A minibinder against a Rubrobacteraceae HEPN domain-containing protein

Target sequence: MSEVYALLDKAARSFDASEMLLNSGDVDFAASRSYYGYFYVAGALLLHEGHSFSRHGQVIAQYGRIFAKTDRMERRFHRAFMQAFSIRTAADYSTSPGLEAETVGDWTREGRAFQEAALRYLAQTEVEDTAP

Starting binder, 94 residues: MLSRRDRRLKRKFLRLFRERVAELGDEELSRVGTKLFDRAIDAIFERSDISEEELADRFDEYFKGVVIAARIIIEDGDEGLGEDLLDGLVAWVD

Here is the predicted structure of the unmutated complex.
Amino acid sequence: MSEVYALLDKAARSFDASEMLLNSGDVDFAASRSYYGYFYVAGALLLHEGHSFSRHGQVIAQYGRIFAKTDRMERRFHRAFMQAFSIRTAADYSTSPGLEAETVGDWTREGRAFQEAALRYLAQTEVEDTAP
Amino acid sequence: MLSRRDRRLKRKFLRLFRERVAELGDEELSRVGTKLFDRAIDAIFERSDISEEELADRFDEYFKGVVIAARIIIEDGDEGLGEDLLDGLVAWVD
Repeated sequence: MSEVYALLDKAARSFDASEMLLNSGDVDFAASRSYYGYFYVAGALLLHEGHSFSRHGQVIAQYGRIFAKTDRMERRFHRAFMQAFSIRTAADYSTSPGLEAETVGDWTREGRAFQEAALRYLAQTEVEDTAP
Repeated sequence: MLSRRDRRLKRKFLRLFRERVAELGDEELSRVGTKLFDRAIDAIFERSDISEEELADRFDEYFKGVVIAARIIIEDGDEGLGEDLLDGLVAWVD
């Protein structure tokens, strides 16, 4: 199994976990899982292009430059990825403003759309590479 | 090179950014964020003829995005990420 598709599988499992945590009322943990879903999708796309980064900032920045700036992926996904980072960071640093379950749910839904778009992107490049 | 109008708008919105980010109570975040917003607004004016009204309407979005980028830079310990993060942030305008 390719490492690219292994990362996409991790993304799917992360979004699944986020929904389970939301259903349990664990909104902060759900936000963390949803963020990692985005992180794994972006990481898979970067790896497909021959890039591998260990730090979160590198992944976010390079995804934006390579895929969002170029319109290879819709820009709304980069915006959602940045916002998911913010939600996770707020959960880590804030003692006051609660995360809304609806907000985290919306970002998880957008994250699944991001994954679906990444799968379509990868499928298109595979067809082009293998065309007679 | 910014026009006279764009330089005036930049000064206005930089001041607004500084005031608002200071409310977060984090001096390093204020420093990194303001530096990054300074660069971001130059890029926005270079790429678009954004009106003062549109810039005011979108200021909350830009503020949030720049603060997120600043936190990424601080967490990674790498101010060199600023150029790459700006590329992604400016794409939000288009």

The site is largely helical, spanning target Arg55 to Lys69 and Arg75 to Ser86. Target Ile60, Ala61, Met82 and Phe85 offer nonpolar surface, and basic side chains surround them. The binder approaches with its third and fourth helices and adjoining loops. All structures and binding effects here are computational estimates that await experimental testing. Each candidate adds binder mutations to the running best, initially the starting design, and is compared with it.

1. The mutations are p.Gly65Met, p.Leu89Met and p.Ala91Gly. Binder Gly65 and Leu89 only graze target Met82, and Ala91 hydrogen-bonds through its backbone to target Arg75. The set is predicted to render the binder more potent and becomes the running best. Both new methionines rest against target Met82, while Gly91 has no steady contact. Fuller nonpolar coverage plausibly helps, though no single mutation can be credited.

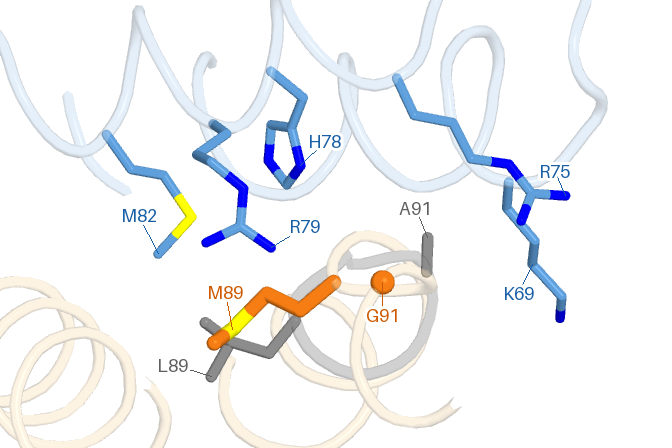
Mutations p.Ala91Gly and p.Leu89Met near target Arg75, His78 and Met82, with old side chains gray, new ones orange and target residues blue. These views use one predicted model apiece and draw its polar contacts as dashes; a bond that most other predictions lack is treated as absent in the text.

2. Mutation p.Asp84Leu replaces a fourth-helix residue that hydrogen-bonds to target Gln62. It has essentially no predicted effect on binding and is not kept. Leucine lies against target Ala61 and Arg65, so nonpolar contact may compensate for the lost bond.

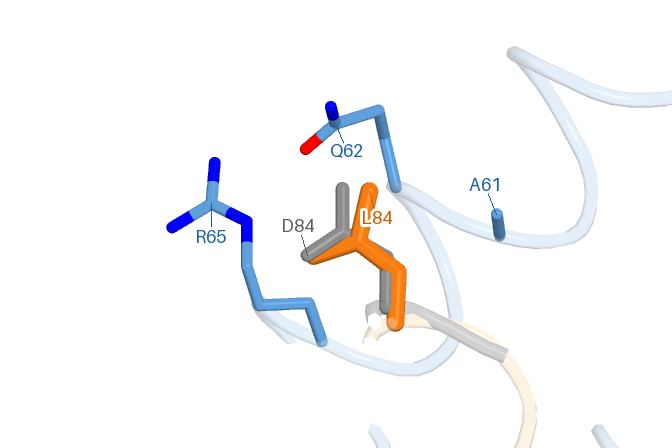
Mutation p.Asp84Leu with target Ala61, Gln62 and Arg65.

3. Mutation p.Gly88Ala adds a methyl group where the fourth helix skims target Gly64, Arg65, Ala68 and His78. With it, engagement will likely be preserved, and the running best stands. Alanine only brushes target His78. Binder Leu81 and Asp84 gain contact with target Ala61 while binder Met89 loses target Met82, perhaps an even trade.

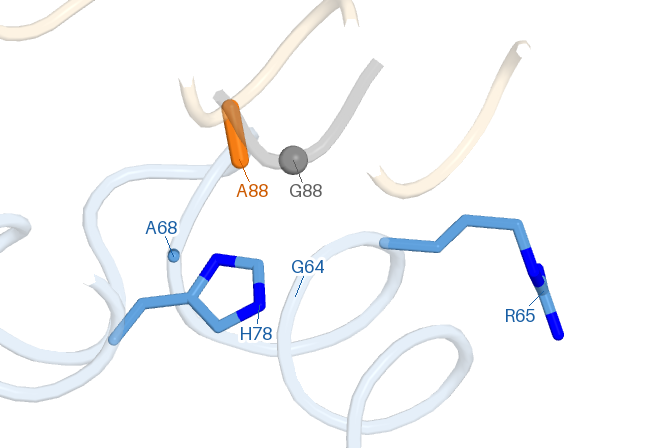
Mutation p.Gly88Ala with target Gly64, Arg65, Ala68 and His78.

4. Mutation p.Asp76Thr alters a third-helix residue that lies against target Arg55 and Gly57 and hydrogen-bonds with both. Our model estimates greatly diminished binding, and the candidate is dropped. No reliable complex emerges. Neutral, branched threonine probably cannot replace a carboxylate that accepts a backbone hydrogen bond beside an arginine.

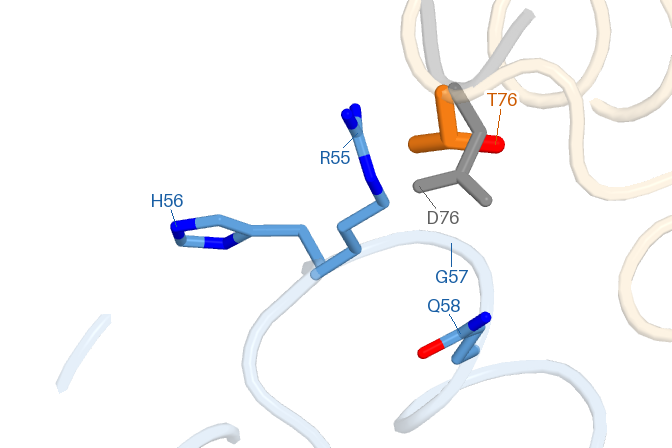
Mutation p.Asp76Thr, overlaid on the earlier pose, with target Arg55, Gly57 and Gln58.

5. Mutation p.Ala69Gly removes a third-helix methyl group in faint contact with target Met82. It renders the binder more potent in the prediction and is carried forward. Glycine remains just as marginal, binder Leu81 gains target Ala61, and binder Asp76 loses its bond to target Gly57. These contacts do not clearly explain the gain.

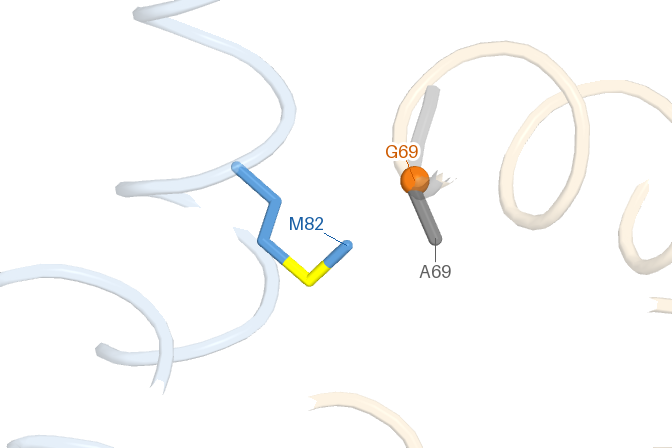
Mutation p.Ala69Gly with target Met82.

6. This candidate combines p.Asp78Glu, p.Leu81Phe and p.Asp87Glu. Binder Asp78 grazes target Gln58, Leu81 covers target Gly57, Gln58 and Ala61, and Asp87 forms salt bridges with target Arg65 and Lys69. The combination sharply weakens predicted binding and is discarded. Glu78 remains peripheral, Phe81 loses target Gln58, and Glu87 keeps target Lys69 but not Arg65. Poorer charge pairing may contribute, but the effects cannot be separated.

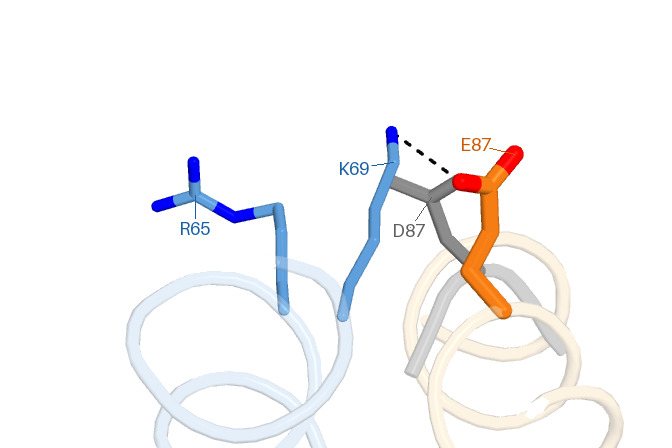
Mutation p.Asp87Glu with target Arg65 and Lys69.

7. Mutation p.Asp78Leu changes the loop residue at the fringe of target Gln58. If the binder takes it on, engagement will likely be impaired, so the running best stays. Leucine does reach target Arg55 and Gln58, but binder Val90 loses target Arg75. An acid may suit this polar, positively charged edge better than added nonpolar contact.

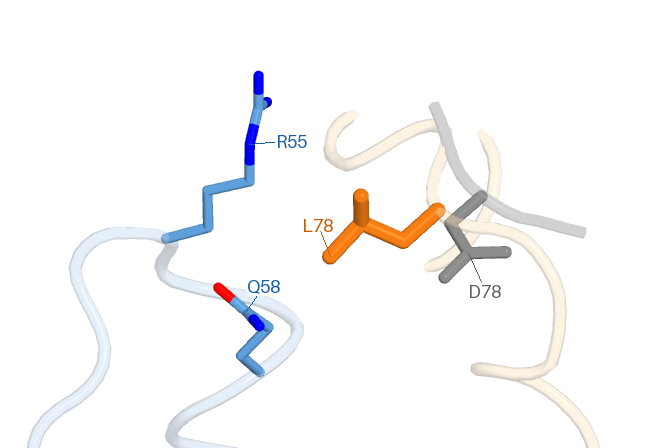
Mutation p.Asp78Leu with target Arg55 and Gln58.

8. Mutation p.Ile72Leu reshapes a third-helix side chain seated against target Gly57, Ile60, Met82 and Phe85. Our model estimates diminished binding, and isoleucine stays. Leucine keeps the other partners but loses target Met82, suggesting that this patch is sensitive to shape as well as hydrophobicity.

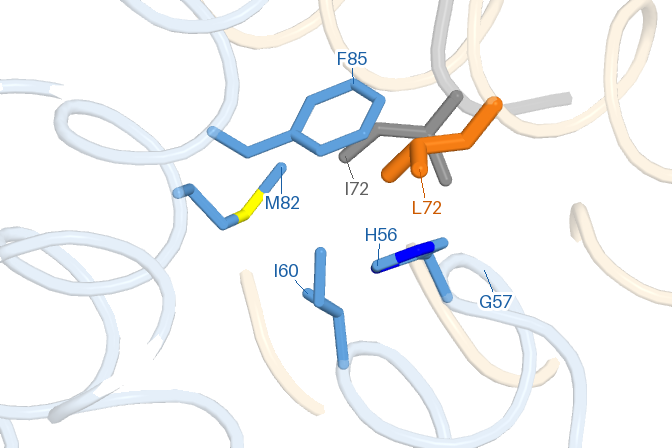
Mutation p.Ile72Leu with target Gly57, Ile60, Met82 and Phe85.

9. Mutation p.Gly88His places a ring at a position whose backbone now hydrogen-bonds to target His78. It is predicted to render the binder far less potent and is not adopted. The complex cannot be modelled with confidence. Since alanine was tolerated, the gap between the helices probably admits a methyl group but not a ring.

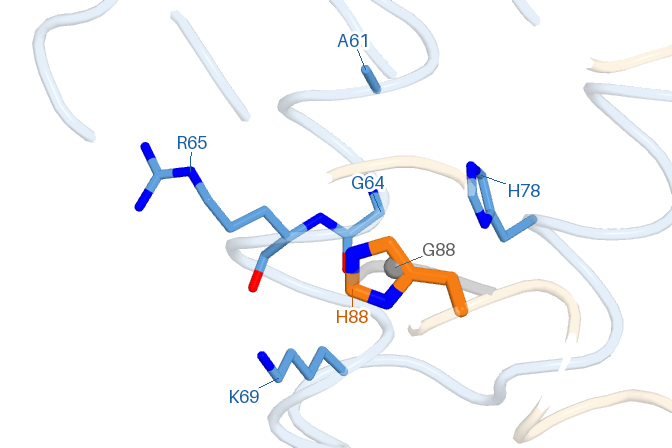
Mutation p.Gly88His with target Gly64, Arg65 and His78.

10. The mutations are p.Ser48Thr, p.Asp78Glu and p.Leu85Gln. Binder Ser48 has no steady contact, Asp78 brushes target Gln58, and fourth-helix Leu85 rests on target Ala61. Together they greatly improve predicted binding, giving a new running best. Gln85 meets both target Gln58 and Ala61, while Thr48 and Glu78 hold no lasting contact. Elsewhere, binder Arg47 gains a salt bridge with target Asp71, and binder Glu75 loses one with target Arg88. Glutamine may suit this partly polar surface, although its contribution is not isolated.

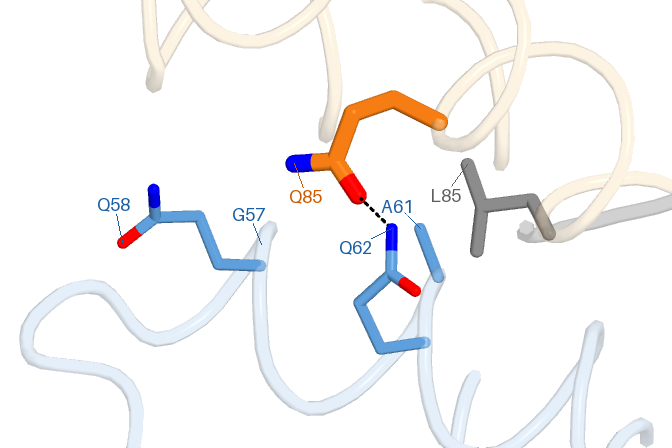
Mutation p.Leu85Gln, with the old binder overlaid on the new pose, beside target Gln58 and Ala61.

11. This candidate carries p.Arg47Trp, p.Glu79Asp and p.Gly91Tyr. Binder Arg47 and Glu79 form salt bridges with target Asp71 and Arg55, respectively, and the Gly91 backbone bonds to target Arg75. With these mutations, engagement will likely be severely impaired, and they are rejected. Trp47 lies against target Asp71 and Arg75, the shorter Asp79 loses steady contact, and Tyr91 meets target Ala68 and Lys69. The new aromatic contacts apparently cannot repay the lost polar interactions.

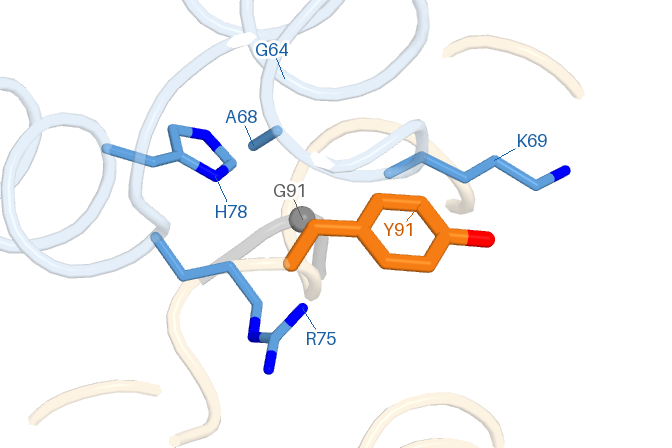
Mutation p.Gly91Tyr with target Ala68, Lys69 and Arg75.

12. Mutation p.Asp84Ala trims a side chain now lying along target Arg65. Our model estimates much diminished binding, so aspartate stays. Alanine touches target Ala61 and Arg65, but the binder shifts and its Arg47 loses target Asp71 and Arg75. Leucine was tolerated in an earlier background, so lost bulk may matter more than lost charge.

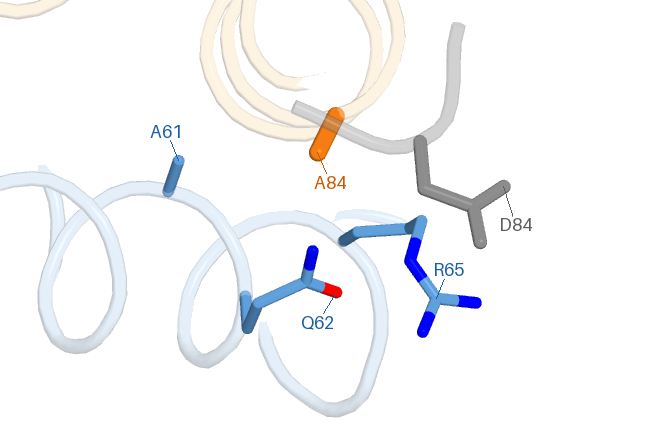
Mutation p.Asp84Ala with target Ala61, Gln62 and Arg65.

13. The mutations are p.Glu75Gly, p.Asp76Glu and p.Val93Leu. Binder Glu75 leans on target Phe85, Asp76 contacts target Arg55 and Gly57 and bonds to the Gln58 backbone, and the Val93 backbone bonds to target Arg75. The set renders the binder neither more nor less potent in the prediction and is not kept. Gly75 hydrogen-bonds to target Arg55, Glu76 pairs with that arginine and bonds to the target Gly57 backbone, and Leu93 retains the backbone bond. Keeping a carboxylate at position 76 probably preserves this anchor.

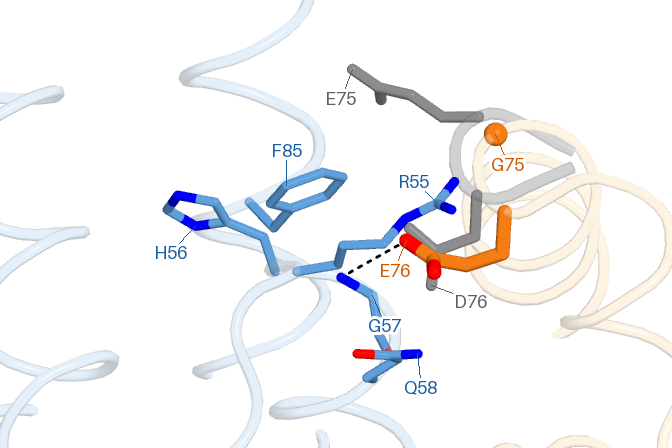
Mutations p.Asp76Glu and p.Glu75Gly with target Arg55, Gly57, Gln58 and Phe85.

14. This candidate combines p.Gly69Tyr, p.Glu79Asp and p.Val93Tyr. Binder Gly69 skims target Met82, Glu79 pairs with target Arg55, and Val93 bonds to target Arg75. The combination greatly weakens predicted binding and is set aside. No dependable pose is found. Crowding at position 69, where glycine outperformed alanine, is plausible, but the other mutations may share responsibility.

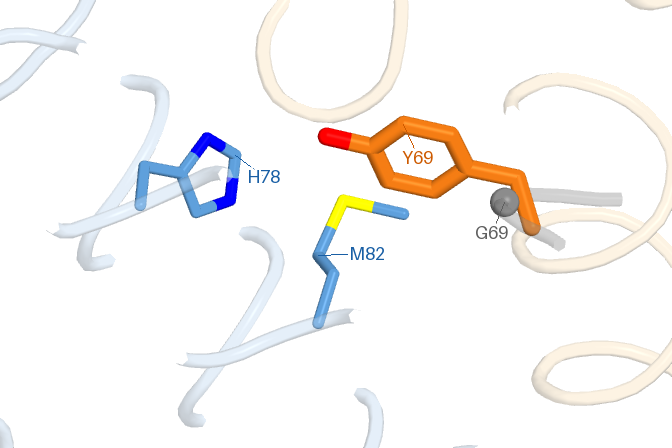
Mutation p.Gly69Tyr with target His78 and Met82.

15. The mutations are p.Ile68Trp, p.Asp76Gln and p.Asp87Tyr. Binder Ile68 sits against target Met82 and Ser86, Asp76 engages target Arg55, Gly57 and Gln58, and Asp87 now only grazes target Lys69. If the binder adopts them, engagement will likely be badly impaired, so the running best is unchanged. Its placement becomes uncertain. Added bulk and the removal of acids from a basic surface could each be responsible.

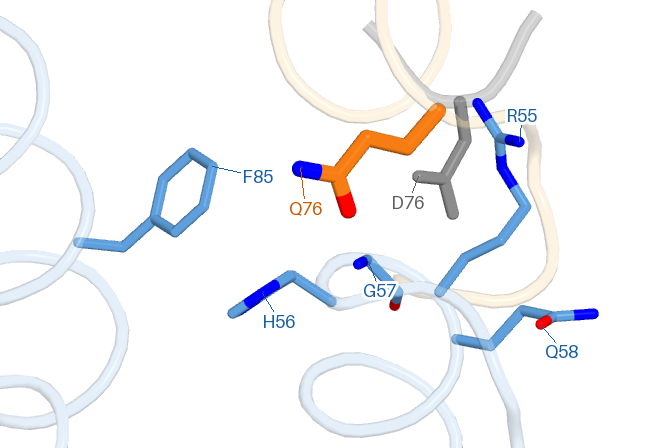
Mutation p.Asp76Gln, overlaid on the earlier pose, with target Arg55, Gly57 and Gln58.

16. Mutation p.Ile72Trp enlarges the side chain nestled among target Ile60, Met82 and Phe85. Our model estimates greatly diminished binding, and the mutation is not retained. No credible complex forms, probably because the indole overfills a patch where even leucine fits less well.

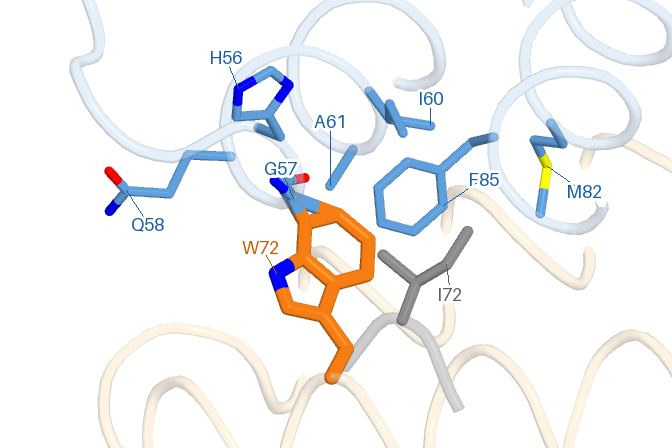
Mutation p.Ile72Trp with target Ile60, Met82 and Phe85.

17. This candidate carries p.Ile72Tyr, p.Gly88Ala and p.Gly91Ala. Binder Ile72 occupies the same patch, Gly88 skims target Ala61, Gly64, Arg65 and His78, and Gly91 bonds to target Arg75. The set is predicted to render the binder far less potent and is dropped. No pose is well supported. Tyrosine is the likeliest cause, given the other results at position 72 and the earlier presence of both alanines in bound models, but it is not tested alone.

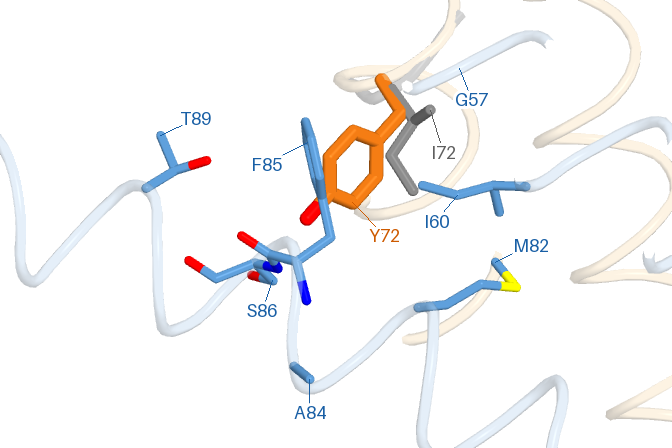
Mutation p.Ile72Tyr, overlaid on the earlier pose, with target Ile60, Met82 and Phe85.

The overall best is candidate 10, which carries p.Ser48Thr, p.Gly65Met, p.Ala69Gly, p.Asp78Glu, p.Leu85Gln, p.Leu89Met and p.Ala91Gly. Its interface is confidently modelled, and its predicted binding is far better than that of the starting design.

Final binder: MLSRRDRRLKRKFLRLFRERVAELGDEELSRVGTKLFDRAIDAIFERTDISEEELADRFDEYFKMVVIGARIIIEDGEEGLGEDQLDGMVGWVD

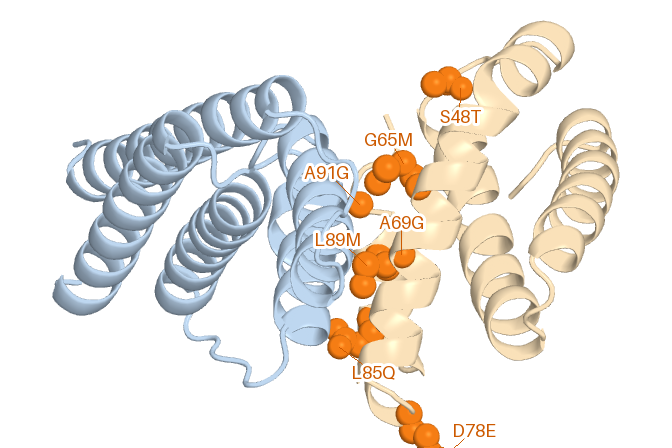
The final complex, with the target pale blue, the binder pale orange and side chains that differ from the start as orange spheres.

The predictions favor a closely fitted nonpolar center, with binder Met65, Ile68, Ile72, Met89 and Trp92 around target Met82, and isoleucine at position 72 also meeting target Ile60 and Phe85. They favor very small residues at binder positions 69 and 88, and more bulk than alanine at 84. At the rim, they favor an acid at binder position 76 beside target Arg55 and the Gly57–Gln58 backbone, and an acid over leucine at 78. Support for binder Gln85 against target Gln58 and Ala61, and for the salt bridges from binder Arg47 to target Asp71 and binder Glu79 to target Arg55, comes only from combined mutations. The predictions argue against rings at binder positions 72 and 88, and probably 69, and against neutralizing position 76.